Interviewer: The target is the putative two-component-system connector protein YcgZ from Mixta.

Target sequence: MMQQQRWTPEAGCKPVQPYAMADSTIPTRQETLGQVVEDILRAGQSVNRKAICSRLLVKLDGAAGTEMETHYHGLLALVLGRE

Starting nanobody: QVQLQESGGGLVQAGGSLRLSCAASERTFEFYVFGWFRQGPGKEREFAAAINSLDGSTYYADSVKGRFTISRDNDKNTVYLQMNSLKPDDTAVYYCAADVIDDDGDYYSESDFSYWGQGTQVTVSS

The two are predicted to dock like this:
């Protein structure tokens, strides 16, 4: 079995990371919120609803046109008490 | 990043009315609070009005309460400030501002808002 590892950055190419790009690989709400809270703590910031929502909004913007949009949108509604 | 663009400013006679608009570039407009601030000649910028886009709650400075009405159109990603019974003291540059909703925020301070438009001039002649 040959190992194929390319060093060049991928520009405009499909990702080679099947886990990250699989259509059925949507994280759970708990997984995403856990990662968000961890990121806030690593940045030395207080954990509160505004901090969580700010991070979710950045993720939502980066997920435009993907299946992750609905996931992040739902989390924002949850954190802001609309569910 | 939220980009804000104000419009609708101009010259109006005292007692007149004017409607300002603020178009936001944000797809998730509903998760933001929007505010209007104003800066008169030689004065510090001061709060005028705010609206929580999610639940529609509104907030007003005492100096404009009863004369100004803030509203939103989530479908157009636009906030409005209807200004009635205008006085010369309302002459100012009016700024649209925005931030992510904060349950603990009261929205009367510039520090509650991270995103700002460039402003639109309102001049009320006597």
């Amino acid at each position: 079995m040959m190992q194929q590892q390319r060093w060049t950055p991928e520009a405009g190419c499909k990702p080679v990371q099947p886990y990250a790009m699989a259509d059925s690989t949507i994280p759970t709400r708990q997984e995403t919120l856990g990662q968000v809270v961890e990121d806030i703590l690593r940045a030395g910031q207080s954990v509160n609803r505004k901090a969580i929502c700010s991070r979710l909004l950045v993720k939502l913007d980066g997920a435009a046109g993907t299946e992750m949009e609905t996931h992040y949108h739902g989390l924002l509604a949850l954190v802001l008490g609309r569910e | 990043q939220v980009q804000l663009q104000e419009s609708g400013g101009g010259l109006v006679q005292a007692g007149g009315s004017l409607r300002l608009s603020c178009a936001a570039s944000e797809r998730t407009f509903e998760f933001y609070v929007f505010g209007w601030f104003r800066q008169g000649p030689g004065k510090e910028r001061e709060f005028a009005a705010a609206i929580n886009s999610l639940d529609g709650s509104t907030y007003y400075a005492d100096s404009v309460k009863g004369r100004f009405t803030i509203s939103r159109d989530n479908d157009k990603n636009t906030v409005y400030l209807q200004m009635n019974s205008l006085k010369p003291d309302d002459t100012a540059v009016y700024y649209c501002a925005a931030d992510v909703i904060d349950d603990d925020g009261d929205y009367y301070s510039e520090s509650d808002f991270s995103y700002w438009g460039q402003g639109t001039q309102v001049t009320v002649s006597s």

Designer: All structures and outcomes here are computed predictions, not measurements.

Interviewer: Numbering sequentially along each chain, the first mutant has R27H and F31W, both in the nanobody's CDR1 loop. How does it fare?

Designer: It outperforms the starting design in silico and becomes the best design so far. Arg27 forms salt bridges with the target's Asp61 and Glu69 and a hydrogen bond to its Leu60 backbone, whereas His27 rests against its Asp61 and Ala64. Phe31 lies on the target's helical residues Leu57, His73, Leu76 and Leu80. Trp31 keeps those contacts, reaches Ala77 and adds a hydrogen bond to His73, as its larger ring and NH group allow. Binder residues Leu54 and Asp102 lose contact with target Leu80 and Lys50, respectively. Since the mutations come together, this mutant cannot assign credit to either.

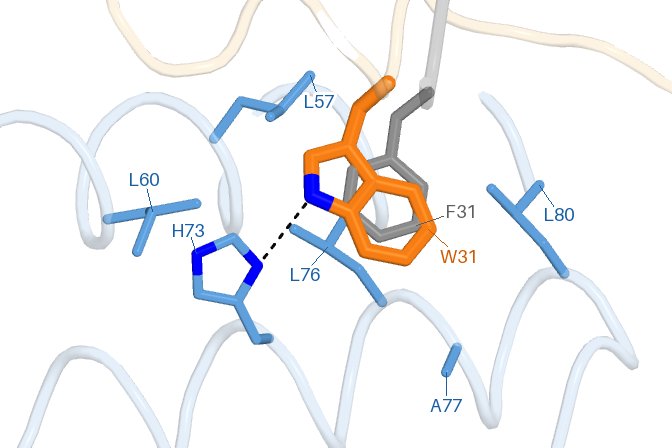
F31W is shown with target Leu57, His73, Leu76, Ala77 and Leu80, with the old side chain gray, the new one orange and target residues blue. Dashes in these pictures mark polar contacts in a single prediction; the text counts only contacts that most of the models share.

Interviewer: With both carried forward, what does L54G in CDR2 do?

Designer: Predicted binding is much weaker. Leu54 leans on the target's Arg82, and with glycine there is no reliable placement of the nanobody. Removing the side chain takes away that contact and may also make the loop too flexible.

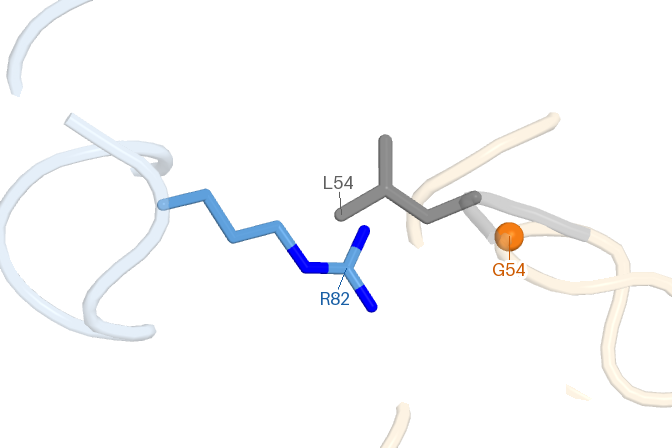
L54G is shown beside target Arg82.

Interviewer: What about D99L, in CDR3?

Designer: It is expected to hurt. Asp99 forms a salt bridge with the target's Lys50, while leucine only grazes that lysine. The likely cost is the lost charge pairing, which a hydrocarbon side chain cannot replace.

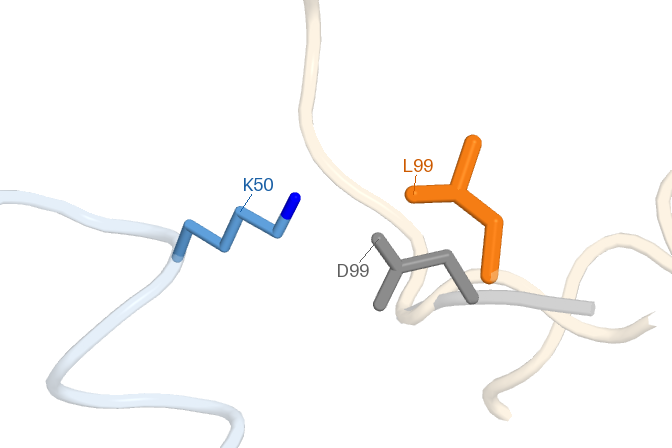
D99L appears next to target Lys50.

Interviewer: Back in CDR1, how does W31M compare?

Designer: This mutant is expected to be a far weaker binder. Trp31 covers the target patch around His73, Leu76 and Leu80, but methionine leaves the binding pose uncertain. Although hydrophobic, it lacks the broad, rigid ring and the hydrogen bond donor, and either could matter.

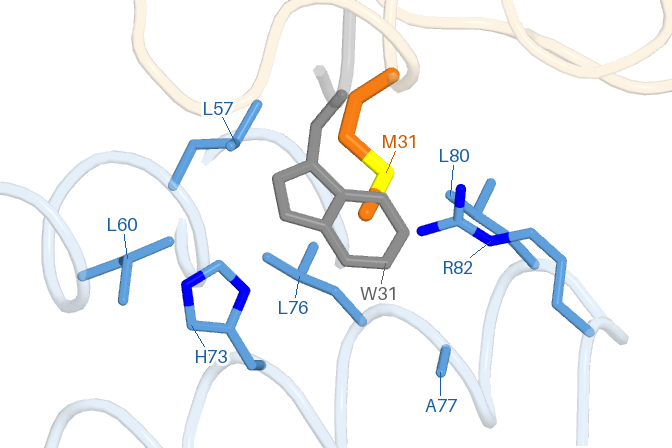
W31M is drawn among target residues including Leu57, His73, Leu76 and Leu80.

Interviewer: And T28D, in the same loop?

Designer: Predicted binding is about the same, so Thr28 stays. Threonine touches the target's Leu57 and Leu60. Aspartate keeps only Leu60 and brings its negative charge close to the target's Asp61. That looks unfavorable, but the binder's Asp102 regains contact with target Lys50, which may compensate.

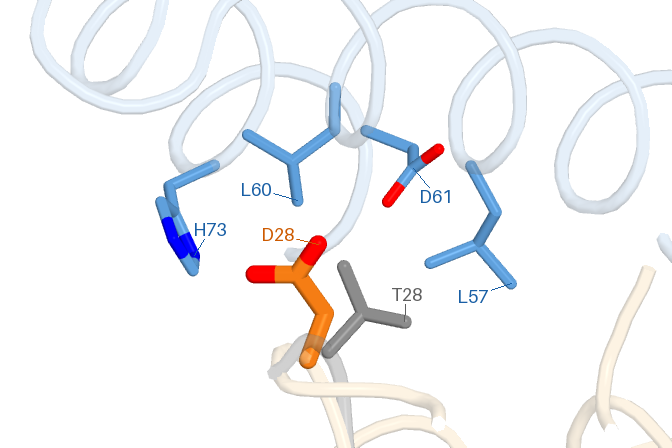
T28D is shown with target Leu57, Leu60, Asp61 and His73.

Interviewer: What happens with V100Y in CDR3?

Designer: The modelled interaction gets much weaker. Val100 sits against Ser54 and Leu57 on a target helix, and the tyrosine mutant has no dependable pose. A space that suits compact valine may have no room for an aromatic ring.

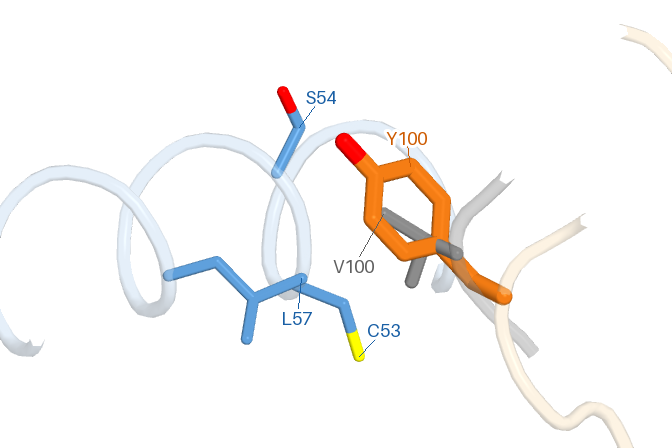
V100Y appears with target Cys53, Ser54 and Leu57.

Interviewer: How do E26K and W31L do together in CDR1?

Designer: They underperform badly in silico. Glu26 only brushes the target's Asp61, while Trp31 has extensive contacts around the target's His73. The mutant cannot be placed with confidence, so its new contacts are unknown. Losing tryptophan is the likelier cause, given W31M, but the charge reversal is not tested separately.

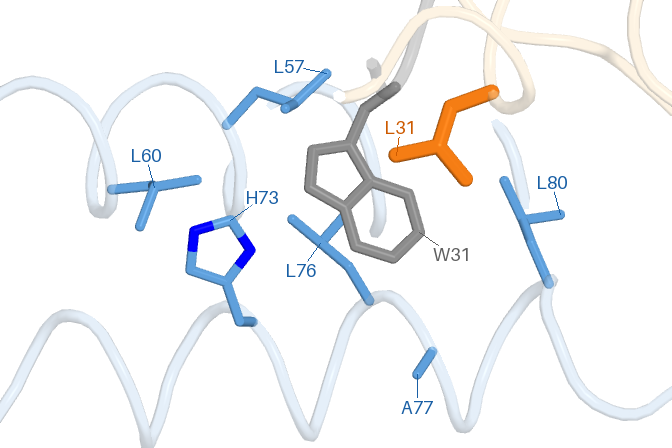
W31L is shown with target residues including Leu57, His73, Leu76 and Leu80.

Interviewer: What does N52W do in CDR2?

Designer: Predicted binding is weaker. Asn52 is just within reach of the target's Arg82, and tryptophan makes no lasting contact with the target. The extra bulk gains nothing at the interface and might disturb the loop.

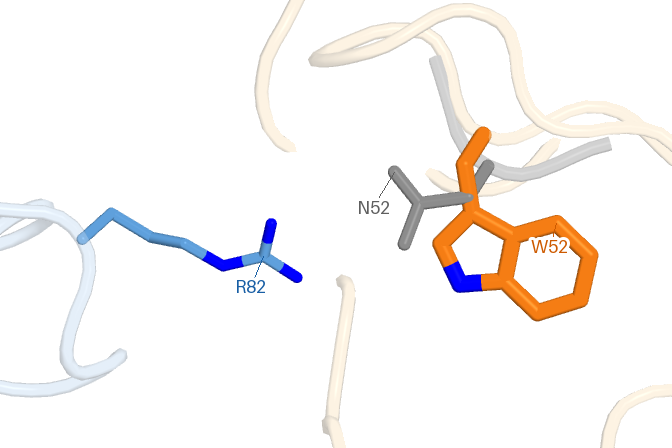
N52W is drawn with target Arg82.

Interviewer: And Y32W in CDR1?

Designer: That mutation is expected to hurt. Tyrosine and tryptophan both lie against the target's Leu57, so the contacts do not explain the difference. The larger ring may simply be harder to accommodate.

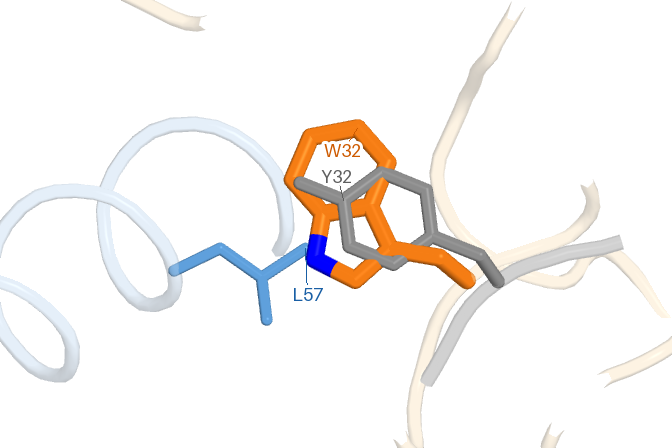
Y32W appears beside target Leu57.

Interviewer: How does W31L fare on its own?

Designer: It is expected to be a much weaker binder. Tryptophan's packing and its hydrogen bond to target His73 give way to an uncertain pose. W31L is therefore enough for a large predicted loss without E26K, and hydrophobicity alone seems insufficient at this position.

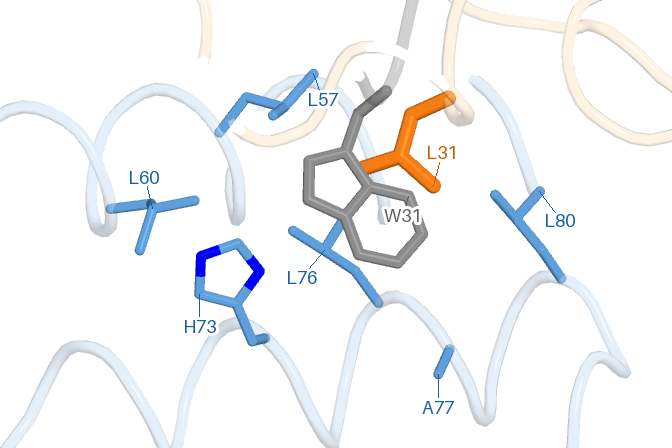
W31L is drawn with target residues including His73, Leu76, Ala77 and Leu80.

Interviewer: What about D55N in CDR2?

Designer: The modelled interaction gets weaker. Asp55 has only a glancing contact with the target's Arg82, and asparagine has no consistent target contact, though the binder's Glu26 now settles against target Asp61. Opposite charges attract even without close contact, so neutralizing aspartate may remove a useful pull toward the arginine.

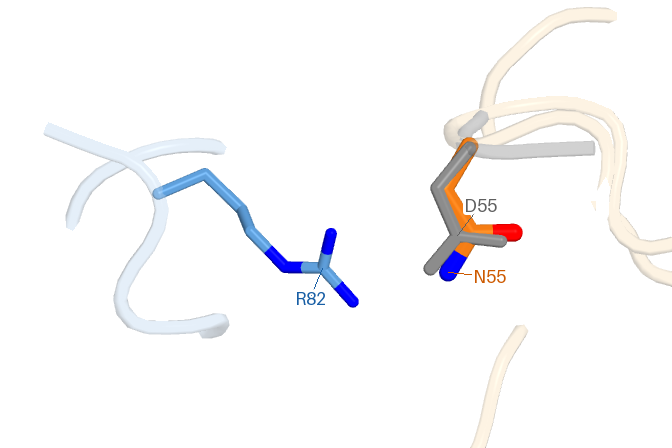
D55N is shown with target Arg82.

Interviewer: And when D55N is combined with V100M?

Designer: Predicted binding is far weaker than for the best design so far. There, Asp55 is near target Arg82 and Val100 meets target Ser54 and Leu57, but here no convincing arrangement emerges. D55N alone costs less, which suggests that methionine adds to the damage, perhaps because it too is larger than the space allows.

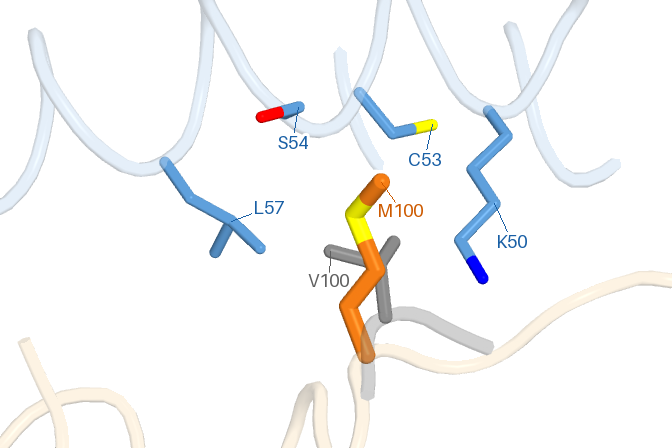
V100M appears with target Lys50, Cys53, Ser54 and Leu57.

Interviewer: What comes of pairing W31F in CDR1 with L54P in CDR2?

Designer: The pair underperforms in silico. Phe31 keeps the target's Leu57, His73 and Leu76 and adds Leu60, but loses Ala77, Leu80 and the hydrogen bond. Pro54 touches target Arg82, as leucine does. Elsewhere, the binder's Asp103 loses a salt bridge to that arginine, while its Gln1 and Asp112 gain backbone hydrogen bonds to target Asp61 and Lys50, respectively. The losses apparently outweigh the gains, though neither mutation can be singled out.

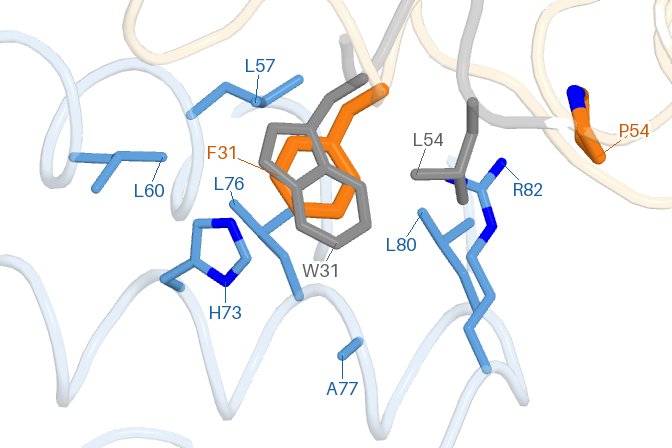
W31F and L54P are shown with target residues including Leu57, His73, Leu80 and Arg82.

Interviewer: How does N52F compare?

Designer: It is expected to be a weaker binder. Asparagine's faint contact with target Arg82 disappears, and phenylalanine finds no stable partner on the target. Both aromatic replacements fare alike, so this CDR2 position may prefer a small or polar residue for the sake of loop shape.

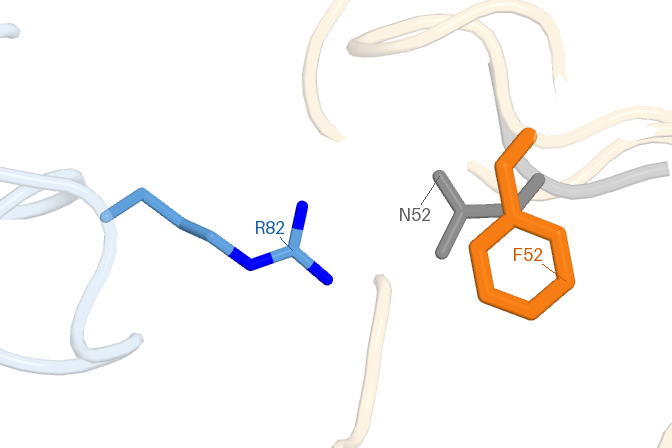
N52F is drawn with target Arg82.

Interviewer: What does E30L do in CDR1?

Designer: Predicted binding is stronger, making this the best design so far. Glu30, which hydrogen bonds to the target's His73 in the starting design, hardly reaches it by this stage. Leu30 has no persistent target contact, so direct contacts do not explain the gain. Removing a poorly paired charge beside the interface is one possible reason.

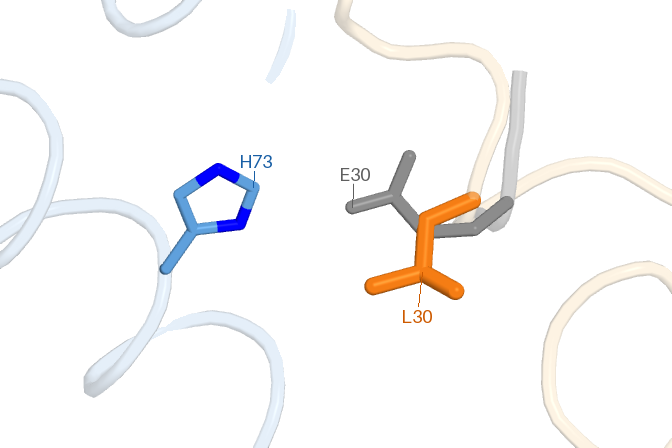
E30L appears with target His73.

Interviewer: With Leu30 carried forward, what about H27R together with L54G?

Designer: The modelled interaction gets far weaker. His27 touches the target's Leu60, Asp61 and Ala64 and hydrogen bonds to the Leu60 backbone, whereas arginine only skims its Ala64 and Glu69. Gly54 retains little of leucine's contact with target Arg82. The binder's Thr28 loses target Asp61, its Asp103 switches salt bridges from target Arg82 to Arg49, and its Val100 and Asp102 pick up target Ser54 and Lys50. L54G alone causes a large predicted loss in the earlier design, so arginine's share is unclear.

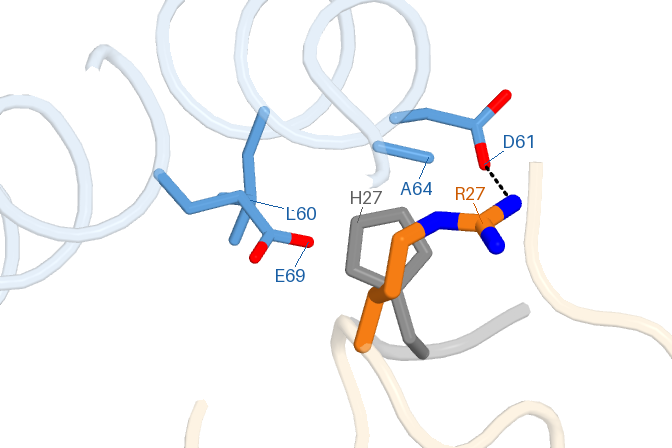
H27R is shown with target Leu60, Asp61, Ala64 and Glu69.

Interviewer: What does W31F do by itself in this design?

Designer: It is expected to hurt a great deal. Phenylalanine still lies on the target's Leu57, His73, Leu76 and Leu80 and adds Leu60, but the Ala77 contact and the hydrogen bond to His73 are gone. This isolates position 31 and suggests that tryptophan's reach and ring NH matter beyond simply being aromatic.

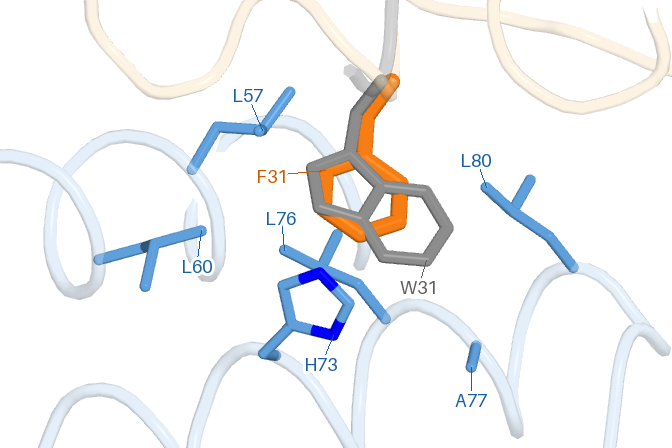
W31F is drawn with target Leu57, Leu60, His73, Leu76, Ala77 and Leu80.

Interviewer: And W31L, now that Leu30 is its neighbor?

Designer: It underperforms by a wide margin in silico. In place of tryptophan's fit around target His73, there is again no trustworthy pose. Leu30 evidently does not make the large ring dispensable.

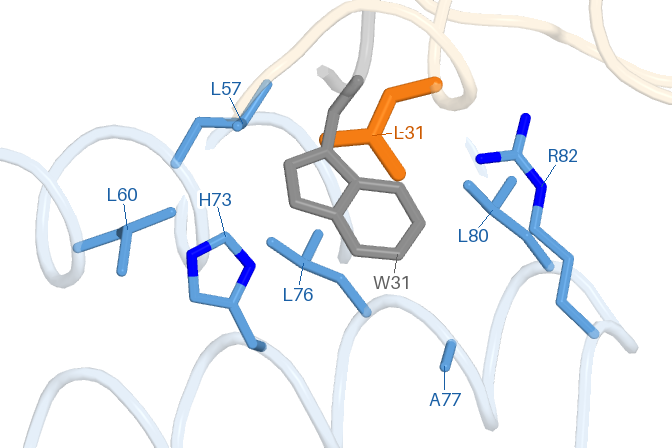
W31L appears among target residues including Leu57, His73, Leu76 and Leu80.

Interviewer: How does Y32L in CDR1 fare?

Designer: It is expected to be a much stronger binder and becomes the best design so far. Leucine touches the target's Leu57 just as tyrosine does, so the contact changes lie elsewhere. In CDR3, Val100 gains target Ser54, Asp102 meets target Lys50, and Asp112 makes a backbone hydrogen bond to that lysine. In CDR1, Glu26 is no longer close to the like charge of target Asp61, although His27 loses its hydrogen bond to target Leu60 and Trp31 loses target Leu57. A smaller side chain may let both loops settle better, which would also fit the predicted loss with bulkier Trp32.

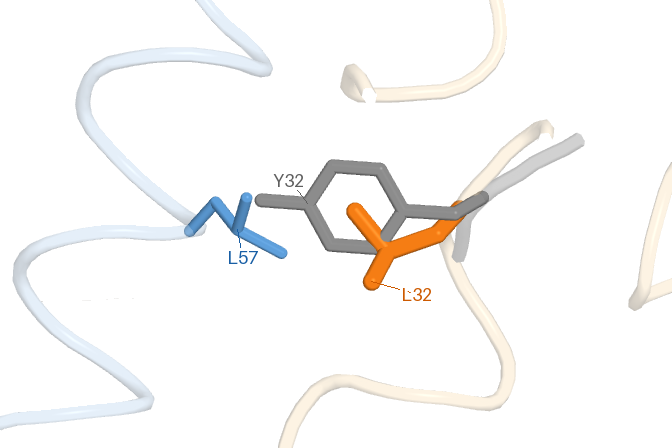
Y32L is shown beside target Leu57.

Interviewer: Which design is best overall?

Designer: The one carrying R27H, E30L, F31W and Y32L. Its predicted binding is far stronger than that of the starting design, and its interface is modelled with confidence.

Final sequence: QVQLQESGGGLVQAGGSLRLSCAASEHTFLWLVFGWFRQGPGKEREFAAAINSLDGSTYYADSVKGRFTISRDNDKNTVYLQMNSLKPDDTAVYYCAADVIDDDGDYYSESDFSYWGQGTQVTVSS

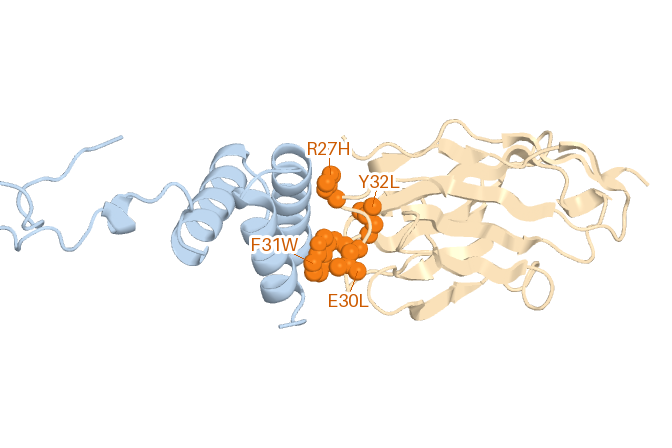
The whole final complex is shown with the target pale blue, the binder pale orange and the side chains that differ from the start as orange spheres.

Interviewer: What does this target want from a binder?

Designer: The predictions favor a CDR1 that covers the target's largely hydrophobic helical surface. The clearest preference is for Trp31, which lies on target His73, Leu76, Ala77 and Leu80 and hydrogen bonds to the histidine. Beside it, leucine at position 32 suits target Leu57 better than either aromatic residue tried. Thr28 touches target Leu57, Leu60 and Asp61, and His27 meets target Ala64 and hydrogen bonds to Glu69, though its own benefit is never isolated. Leucine is favored over glutamate at position 30 without a clear contact to explain it.

In CDR3, the predictions favor a negative charge at position 99 to pair with target Lys50, which the binder's Asp102 and Asp112 also contact. They favor compact Val100 against target Cys53 and Ser54, while Ile101, which is never varied, rests on target Leu80. In CDR2, they favor keeping Leu54 against target Arg82, along with Asn52 and Asp55.

The changes to avoid, according to the predictions, are smaller side chains at binder position 31, larger ones at 100, aromatic rings at 52, tryptophan at 32, glycine at 54, and removal of the negative charge at 55 or 99.